Researcher: What surface does the binder cover? The target is a DUF4129 domain-containing protein from Chryseobacterium, possibly just one domain of it, and the binder is a 93-residue minibinder.

Target: MKFEKSGDFRSAVRYQFLFVLKKLSDKKLITWNPEKTNKDYVAELQTSHLKNAFYDLSYIFDYVWYGEFTIDEESYIKFKNQYQSFKA

Starting binder: MLDVEILDVEQISPKLRLIRVRVKTESGKVLQVVIILSKEEKVSPEFIKELAKEAVEIYLKNGGKPPVVEFEFGDFKIYIESRNEIYKEVFEQ

Folding the sequences together gives this model.
């Protein structure tokens, strides 16, 4: 990823999260709508497993993107692994 | 005019919370405004709505670009996302 190579791990986490949303939409597990929030998408998911997993990924996104801290590579790798292990 | 609705409040760290506000234009443009503030800051819903409205008005007067912008407004850090444009970037690629 372009952002990973430049060390912009905050932006890299954002794109990982957006990719999860794209996967869910491609599989028709959610319907993307500009008026919806991530909580709306949690409600649309059918199983407790998907709801809990997506909620955790959404919280990581909010923590990383809106939080006041610099994410280092070690932390990014942990978050990336969690995003990439997500199975819809 | 602008249609403004507070969507939720979330604590994102020991010291910070965020407030999500949806702002819609008459043309159907959907903007999500995220306001980051100290957990201890006391604000009214009316103040939050007006702050979001004002931030969006400035964003739109400056051309409504880029699709994701972050800036400071007084003591508040504010993010504005053009939800229609984010959809295009993610799903139409």
């Amino acid at each position: 990823m372009k952002f990973e190579k430049s060390g912009d791990f905050r932006s890299a986490v954002r794109y990982q999260f957006l990719f999860v949303l794209k996967k869910l939409s491609d599989k028709k597990l959610i319907t993307w709508n500009p008026e919806k929030t991530n909580k709306d998408y949690v409600a649309e998911l059918q199983t407790s497993h998907l709801k809990n997993a997506f909620y955790d990924l959404s919280y990581i996104f909010d923590y990383v993107w809106y939080g006041e801290f610099t994410i280092d590579e070690e932390s990014y790798i942990k978050f990336k692994n969690q995003y990439q292990s997500f199975k819809a | 005019m602008l249609d403004v609705e507070i969507l939720d409040v979330e604590q994102i760290s020991p010291k910070l919370r965020l407030i999500r506000v949806r702002v819609k234009t008459e043309s159907g443009k959907v903007l999500q405004v995220v306001i980051i503030l100290s957990k201890e800051e006391k604000v009214s819903p009316e103040f939050i709505k007006e702050l979001a409205k004002e931030a969006v008005e400035i964003y739109l007067k400056n051309g409504g670009k880029p699709p994701v912008v972050e800036f400071e407004f007084g003591d508040f850090k504010i993010y504005i996302e053009s939800r229609n444009e984010i959809y295009k970037e993610v799903f139409e690629q």

Modeller: The binder's sheet lies across the target's Pro34–Thr37 loop and a helical stretch bearing Asp62 and Tyr66. Its second helix meets the target's Leu18, Lys22 and Trp32. All structures and outcomes here are predictions, with no affinity measurements behind them.

Researcher: Taking the starting binder as the incumbent, what about mutating leucine 16 to alanine and lysine 24 to alanine? The leucine touches target Glu68, and the lysine forms a salt bridge with target Glu35.

Modeller: This mutant scores below the incumbent. Neither alanine keeps a steady contact, and losing the charge pair is a plausible cost.

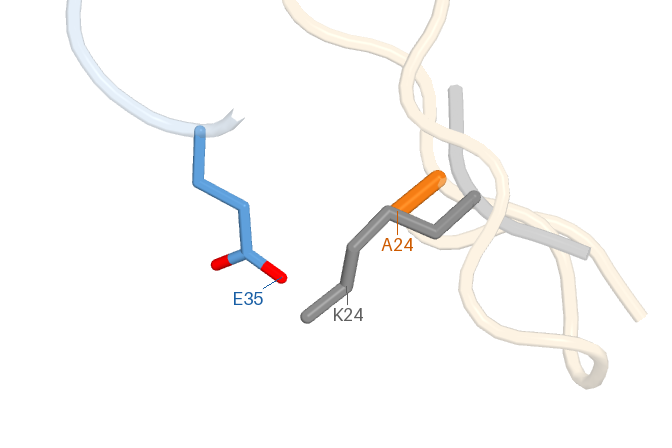
Lysine 24 to alanine near target Glu35, with the old side chain gray, the new one orange and target residues blue. Dashes in these pictures mark polar contacts in a single prediction; the description keeps to bonds found in a majority of the models.

Researcher: And leucine 18 to tryptophan with valine 34 to leucine? Both strand residues rest against target Tyr66.

Modeller: The modelled interaction gets weaker. Both still reach Tyr66, and the tryptophan adds target Asp62, but binder Arg20 loses its salt bridge there. The extra bulk may displace neighbors.

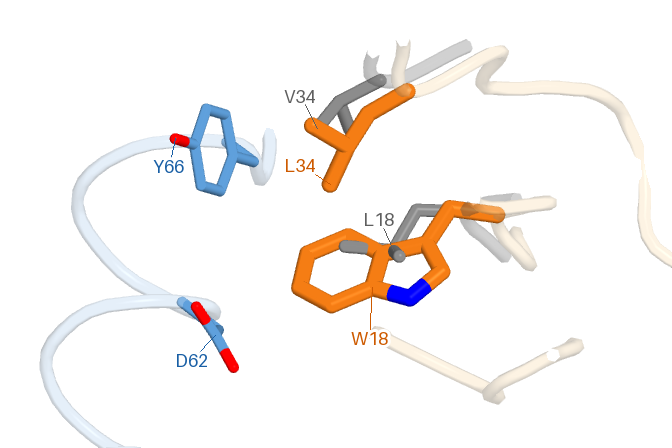
Leucine 18 to tryptophan and valine 34 to leucine, with target Asp62 and Tyr66.

Researcher: Suppose we pair glutamine 11 to phenylalanine with leucine 16 to alanine. The glutamine grazes target Tyr59, while the leucine meets target Glu68.

Modeller: That is predicted to be neutral. The phenylalanine also only grazes Tyr59, and the alanine loses Glu68. Binder Leu16 looks dispensable, which casts suspicion on removing Lys24 earlier.

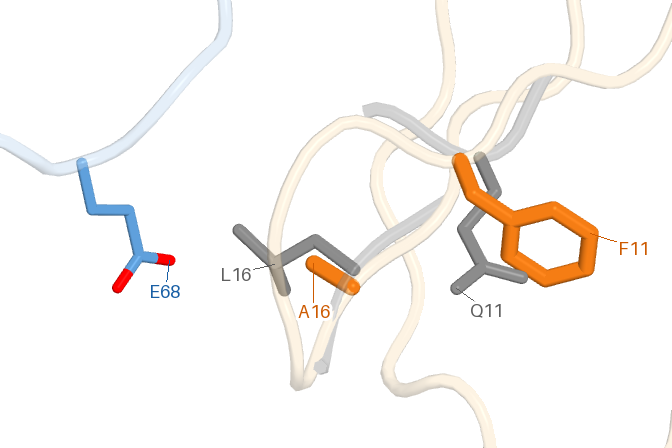
Glutamine 11 to phenylalanine and leucine 16 to alanine, with target Glu68.

Researcher: What of arginine 22 to tyrosine and valine 90 to tryptophan? The arginine hydrogen-bonds to the backbone of target Glu35, and the valine sits against target Leu18 and Lys22.

Modeller: It scores level with the incumbent. The tyrosine touches Glu35 without that bond, and the tryptophan trades target Lys22 for Tyr15. Gains and losses may cancel.

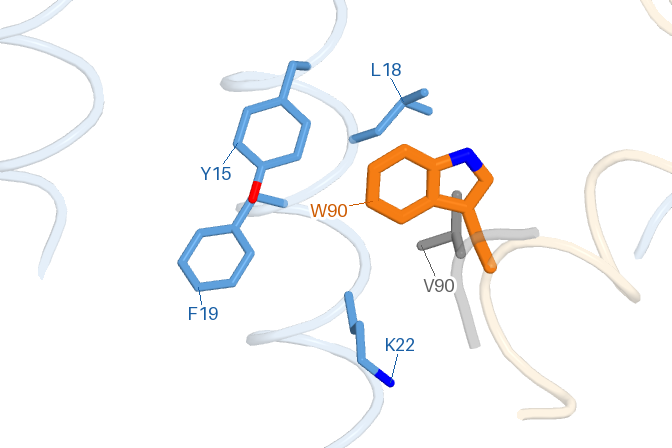
Valine 90 to tryptophan among target Tyr15, Leu18, Phe19 and Lys22.

Researcher: How about arginine 22 to lysine, again at target Glu35, with isoleucine 36 to valine, where the isoleucine leans on target Tyr66?

Modeller: The pair is computed to be favorable and becomes the incumbent. The lysine forms a salt bridge with Glu35, while the valine hardly reaches Tyr66. The charge pair may help, though neither mutation is isolated.

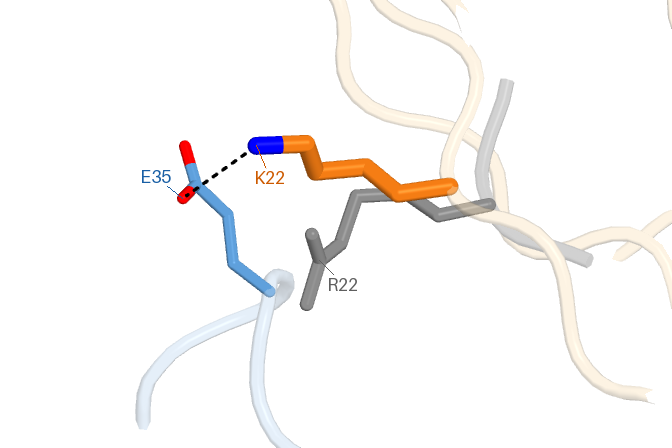
Arginine 22 to lysine beside target Glu35.

Researcher: Consider valine 30 to tyrosine and phenylalanine 91 to tyrosine. The valine covers target Pro34 and Glu35, and the phenylalanine lies against target Leu18, Leu21 and Lys22.

Modeller: They are predicted to be deleterious. Binder Tyr30 keeps the valine's partners, but Tyr91 only brushes target Lys22. Its hydroxyl may suit that largely nonpolar patch poorly.

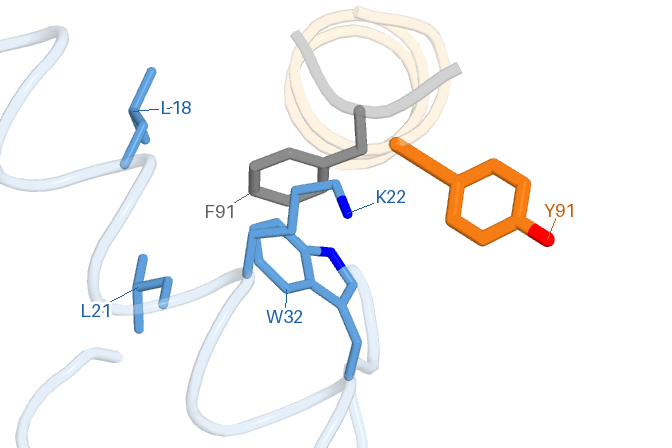
Phenylalanine 91 to tyrosine, with target Leu18, Leu21, Lys22 and Trp32.

Researcher: What about lysine 22 to methionine, at the salt bridge with target Glu35, and phenylalanine 91 to isoleucine, in that same patch?

Modeller: The modelled interaction is essentially unchanged. The methionine touches Glu35 without a charge, and the isoleucine just skims target Lys22 and Ser25. Apparently neither that salt bridge nor the ring is essential.

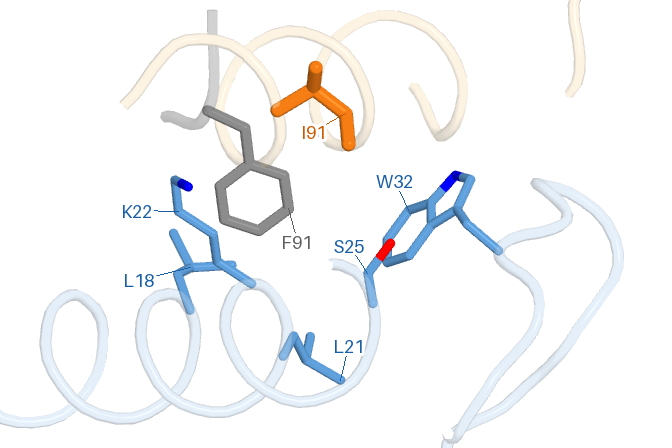
Phenylalanine 91 to isoleucine, with target Leu18, Leu21, Lys22, Ser25 and Trp32.

Researcher: And aspartate 8 to asparagine with glutamate 70 to methionine? The aspartate hydrogen-bonds to target Thr37, and the glutamate currently has little contact with target Arg10.

Modeller: These are computed to be neutral. The asparagine grazes target Thr37 and Lys39, and the methionine grazes Glu68. Neither acid seems to contribute much here.

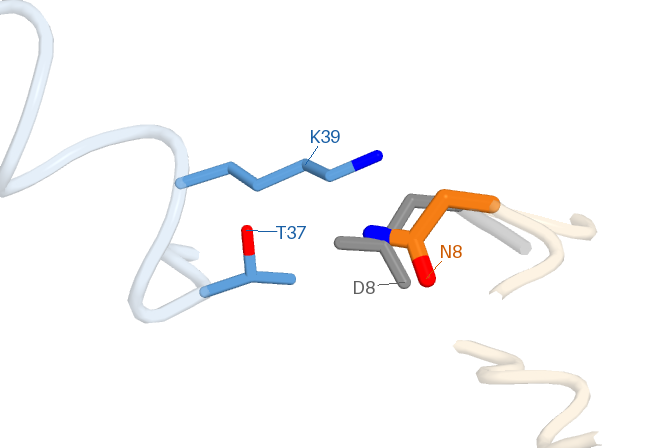
Aspartate 8 to asparagine near target Thr37 and Lys39.

Researcher: Take glutamine 32 to leucine and glutamate 81 to isoleucine. The glutamine hydrogen-bonds to the backbone of target Pro34 and Lys36, and the glutamate to target Tyr66.

Modeller: This mutant scores far below the incumbent. No reliable binding arrangement emerges, so new contacts cannot be described. Neither nonpolar side chain can make those hydrogen bonds, which may explain it.

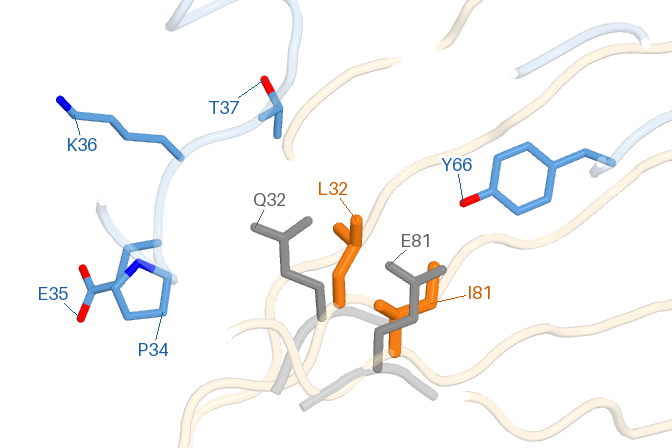
Glutamine 32 to leucine and glutamate 81 to isoleucine, with target Pro34, Glu35, Lys36, Thr37 and Tyr66.

Researcher: What about glutamine 32 to tyrosine, at that same stretch of backbone, with isoleucine 86 to threonine? The isoleucine touches target Leu18.

Modeller: The combination is computed to be unfavorable. The tyrosine bonds to target Glu35's backbone instead and touches Thr37, while the threonine meets target Leu18 and Trp32. Glutamine's amide, both donor and acceptor, probably fits this loop better.

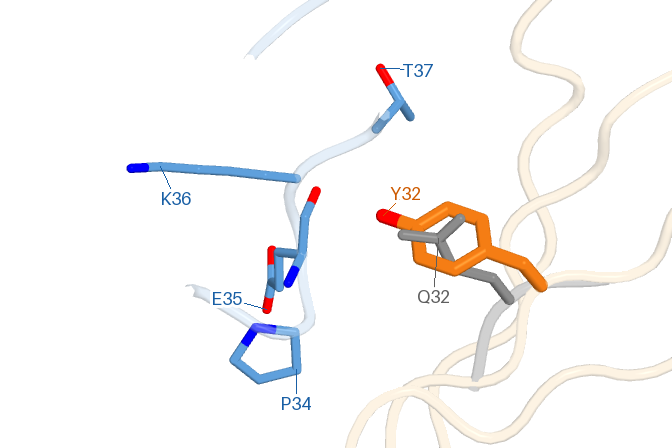
Glutamine 32 to tyrosine along target Pro34, Glu35, Lys36 and Thr37.

Researcher: How does leucine 7 to phenylalanine fare with glutamate 81 to isoleucine? The leucine rests on target Thr37, and the glutamate bonds to target Tyr66.

Modeller: The modelled interaction weakens. The phenylalanine keeps Thr37, but the isoleucine scarcely meets Tyr66. Both mutants lacking binder Glu81 fall behind, suggesting its hydrogen bond matters.

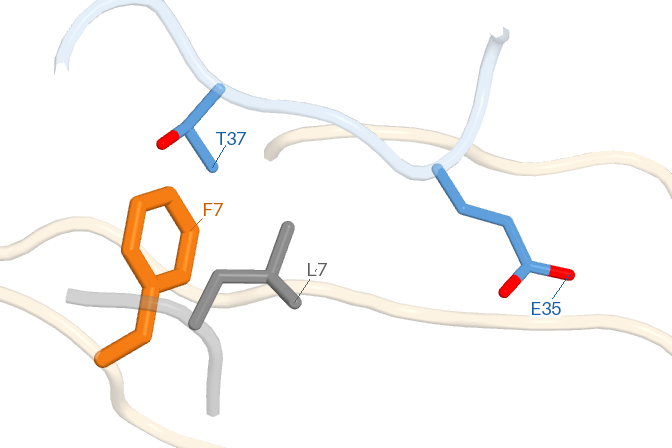
Leucine 7 to phenylalanine near target Glu35 and Thr37.

Researcher: And lysine 77 to arginine with arginine 83 to methionine? The lysine has no lasting target contact, and Arg83 lies against target Trp32 and Pro34.

Modeller: This scores above the incumbent and replaces it. Binder Arg77 forms a salt bridge with target Glu68, and the methionine retains Trp32 and Pro34. Arginine's reach and an uncharged side chain over those rings could each help.

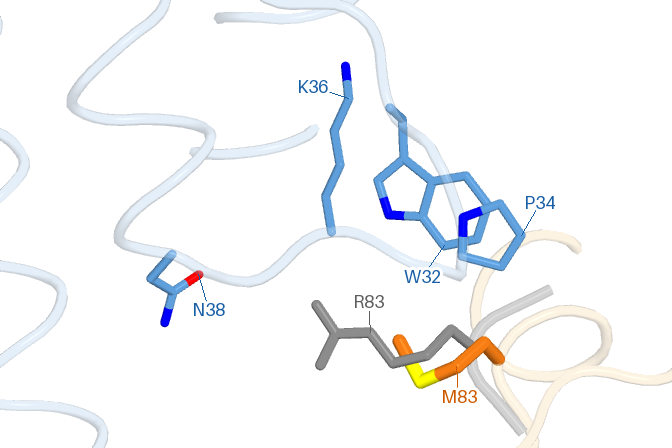
Arginine 83 to methionine, with target Trp32, Pro34, Lys36 and Asn38.

Researcher: What about valine 4 to isoleucine and tyrosine 87 to glutamine? The valine has no steady partner on the target, and the tyrosine packs against target Trp32.

Modeller: That mutant is predicted to be deleterious. The isoleucine finds no partner either. The glutamine still meets Trp32, but probably offers less than an aromatic ring.

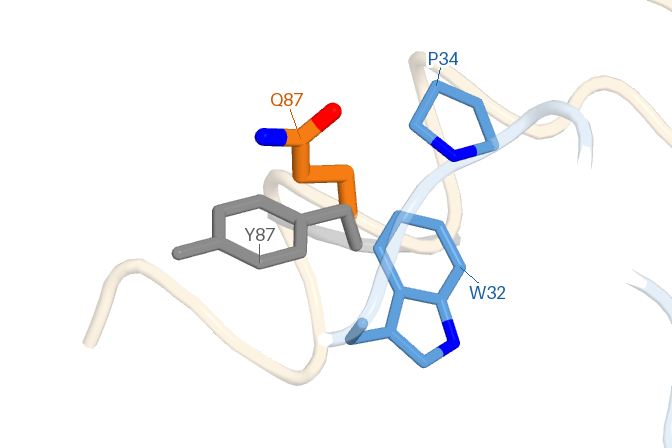
Tyrosine 87 to glutamine beside target Trp32 and Pro34.

Researcher: Consider glutamate 70 to lysine with valine 90 to isoleucine. In this incumbent, the glutamate pairs with target Arg10, and the valine touches target Leu18 and Lys22.

Modeller: The modelled interaction gets stronger, so both mutations carry forward. The lysine forms a salt bridge with target Glu68, and the isoleucine adds target Trp32 to the valine's contacts. Either the switched charge partner or fuller packing could be responsible.

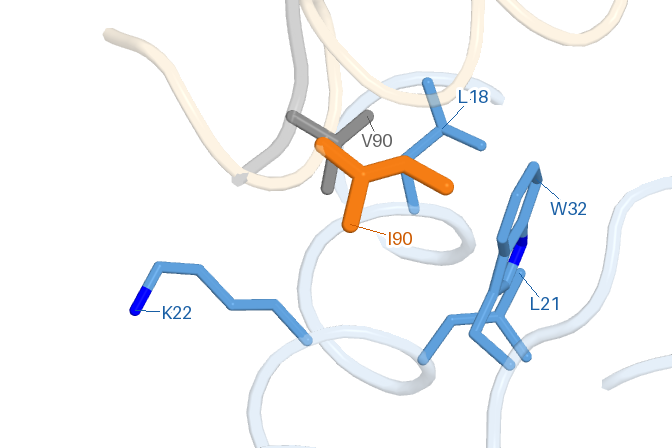
Valine 90 to isoleucine among target Leu18, Leu21, Lys22 and Trp32.

Researcher: What of glutamate 89 to asparagine and phenylalanine 91 to histidine? The glutamate pairs with target Arg14 and touches Leu18, while the phenylalanine now meets target Lys22, Ser25 and Trp32.

Modeller: The result scores below the incumbent. The asparagine loses steady contact, and the histidine keeps only target Lys22. Lost charge pairing and a more polar ring are both plausible costs.

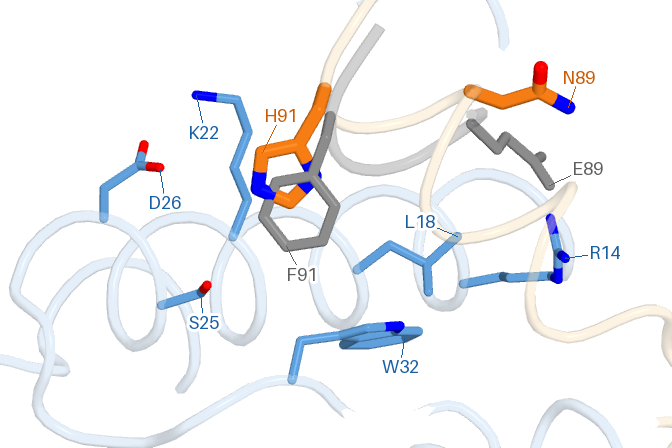
Glutamate 89 to asparagine and phenylalanine 91 to histidine, with target Arg14, Leu18, Lys22, Ser25, Asp26 and Trp32.

Researcher: And lysine 22 to tyrosine with tyrosine 87 to isoleucine? The lysine pairs with target Glu35, and Tyr87 rests on target Trp32.

Modeller: They are computed to be strongly unfavorable. The new tyrosine hydrogen-bonds to Glu35, though binder Lys24 loses its salt bridge there, and the isoleucine still touches Trp32. An earlier mutant tolerates Tyr22, so losing the ring at 87 is the likelier cause.

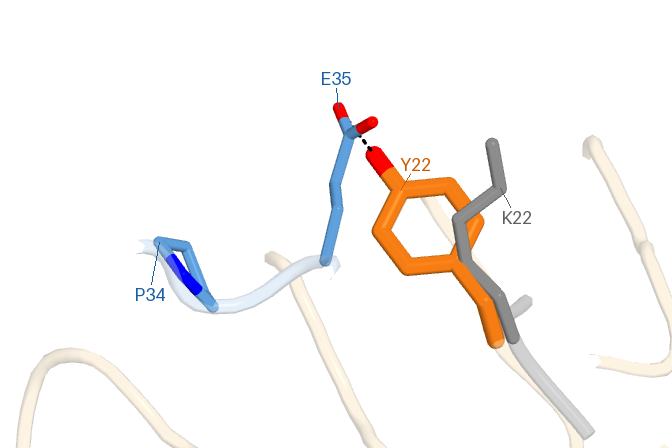
Lysine 22 to tyrosine near target Pro34 and Glu35.

Researcher: How about glutamate 10 to tyrosine and glutamate 89 to aspartate? Glu10 sits near the like charge of target Asp62, and Glu89 reaches target Arg14 and Leu18.

Modeller: The modelled interaction gets much weaker. The tyrosine hydrogen-bonds to Asp62, but the aspartate has no steady contact. Like asparagine, it is probably too short, although the tyrosine may share the blame.

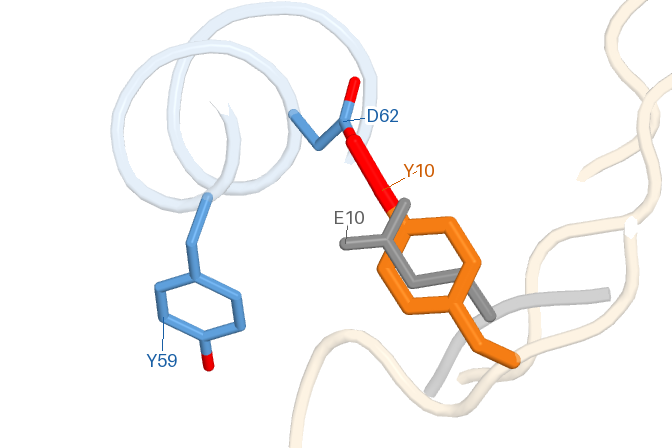
Glutamate 10 to tyrosine near target Tyr59 and Asp62.

Researcher: What about methionine 83 to glutamine and tyrosine 87 to leucine? Both lie against target Trp32, and the methionine also touches Pro34.

Modeller: This scores well below the incumbent. The glutamine keeps only Pro34, while the leucine still meets Trp32. Every mutant replacing binder Tyr87 falls behind, suggesting that touching Trp32 is no substitute for bringing a ring to it.

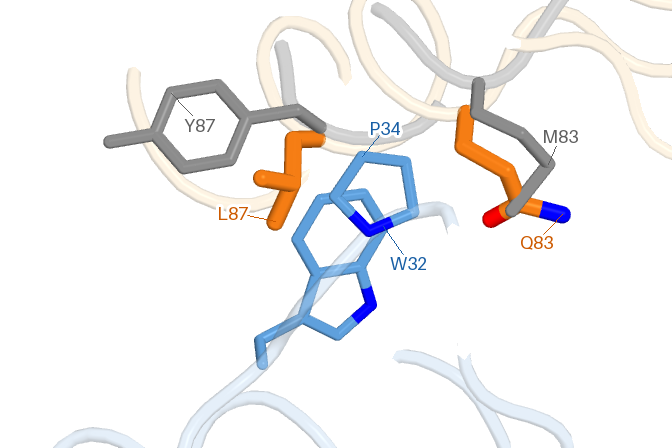
Methionine 83 to glutamine and tyrosine 87 to leucine, with target Trp32 and Pro34.

Researcher: Which design is best overall?

Modeller: The incumbent carrying Lys22, Val36, Lys70, Arg77, Met83 and Ile90. It scores far above the start, and its interface is confidently predicted.

Final binder: MLDVEILDVEQISPKLRLIRVKVKTESGKVLQVVIVLSKEEKVSPEFIKELAKEAVEIYLKNGGKPPVVKFEFGDFRIYIESMNEIYKEIFEQ

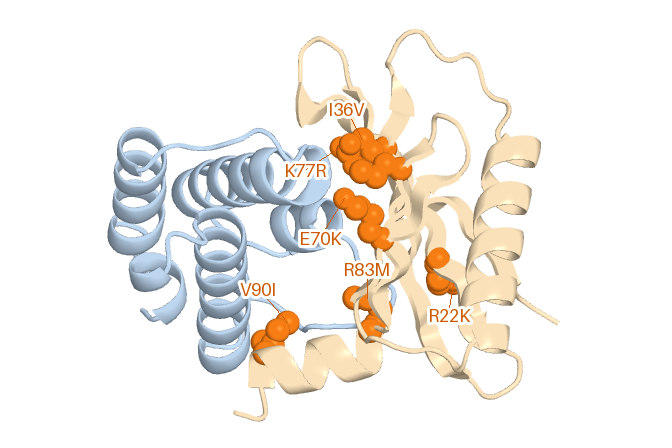
The whole final complex, with the target pale blue, the binder pale orange and side chains that differ from the start as orange spheres.

Researcher: So what does this target want from a binder?

Modeller: Mutations come in pairs, so individual credit is uncertain. On the binder's helix, the predictions favor Met83, aromatic Tyr87, Ile90 and a nonpolar residue at 91 over the target's Leu18, Lys22, Trp32 and Pro34, with Glu89 long enough to reach target Arg14.

On the sheet, they favor positive side chains at 70 and 77 for target Glu68, and at 24 for target Glu35, with position 22 more tolerant. Binder Gln32 should keep its bonds to the target's loop backbone, and Glu81 its bond to target Tyr66. They disfavor making 32 and 81 nonpolar, enlarging 18 and 34 together, shortening 89, adding polarity at 91 and removing the ring at 87.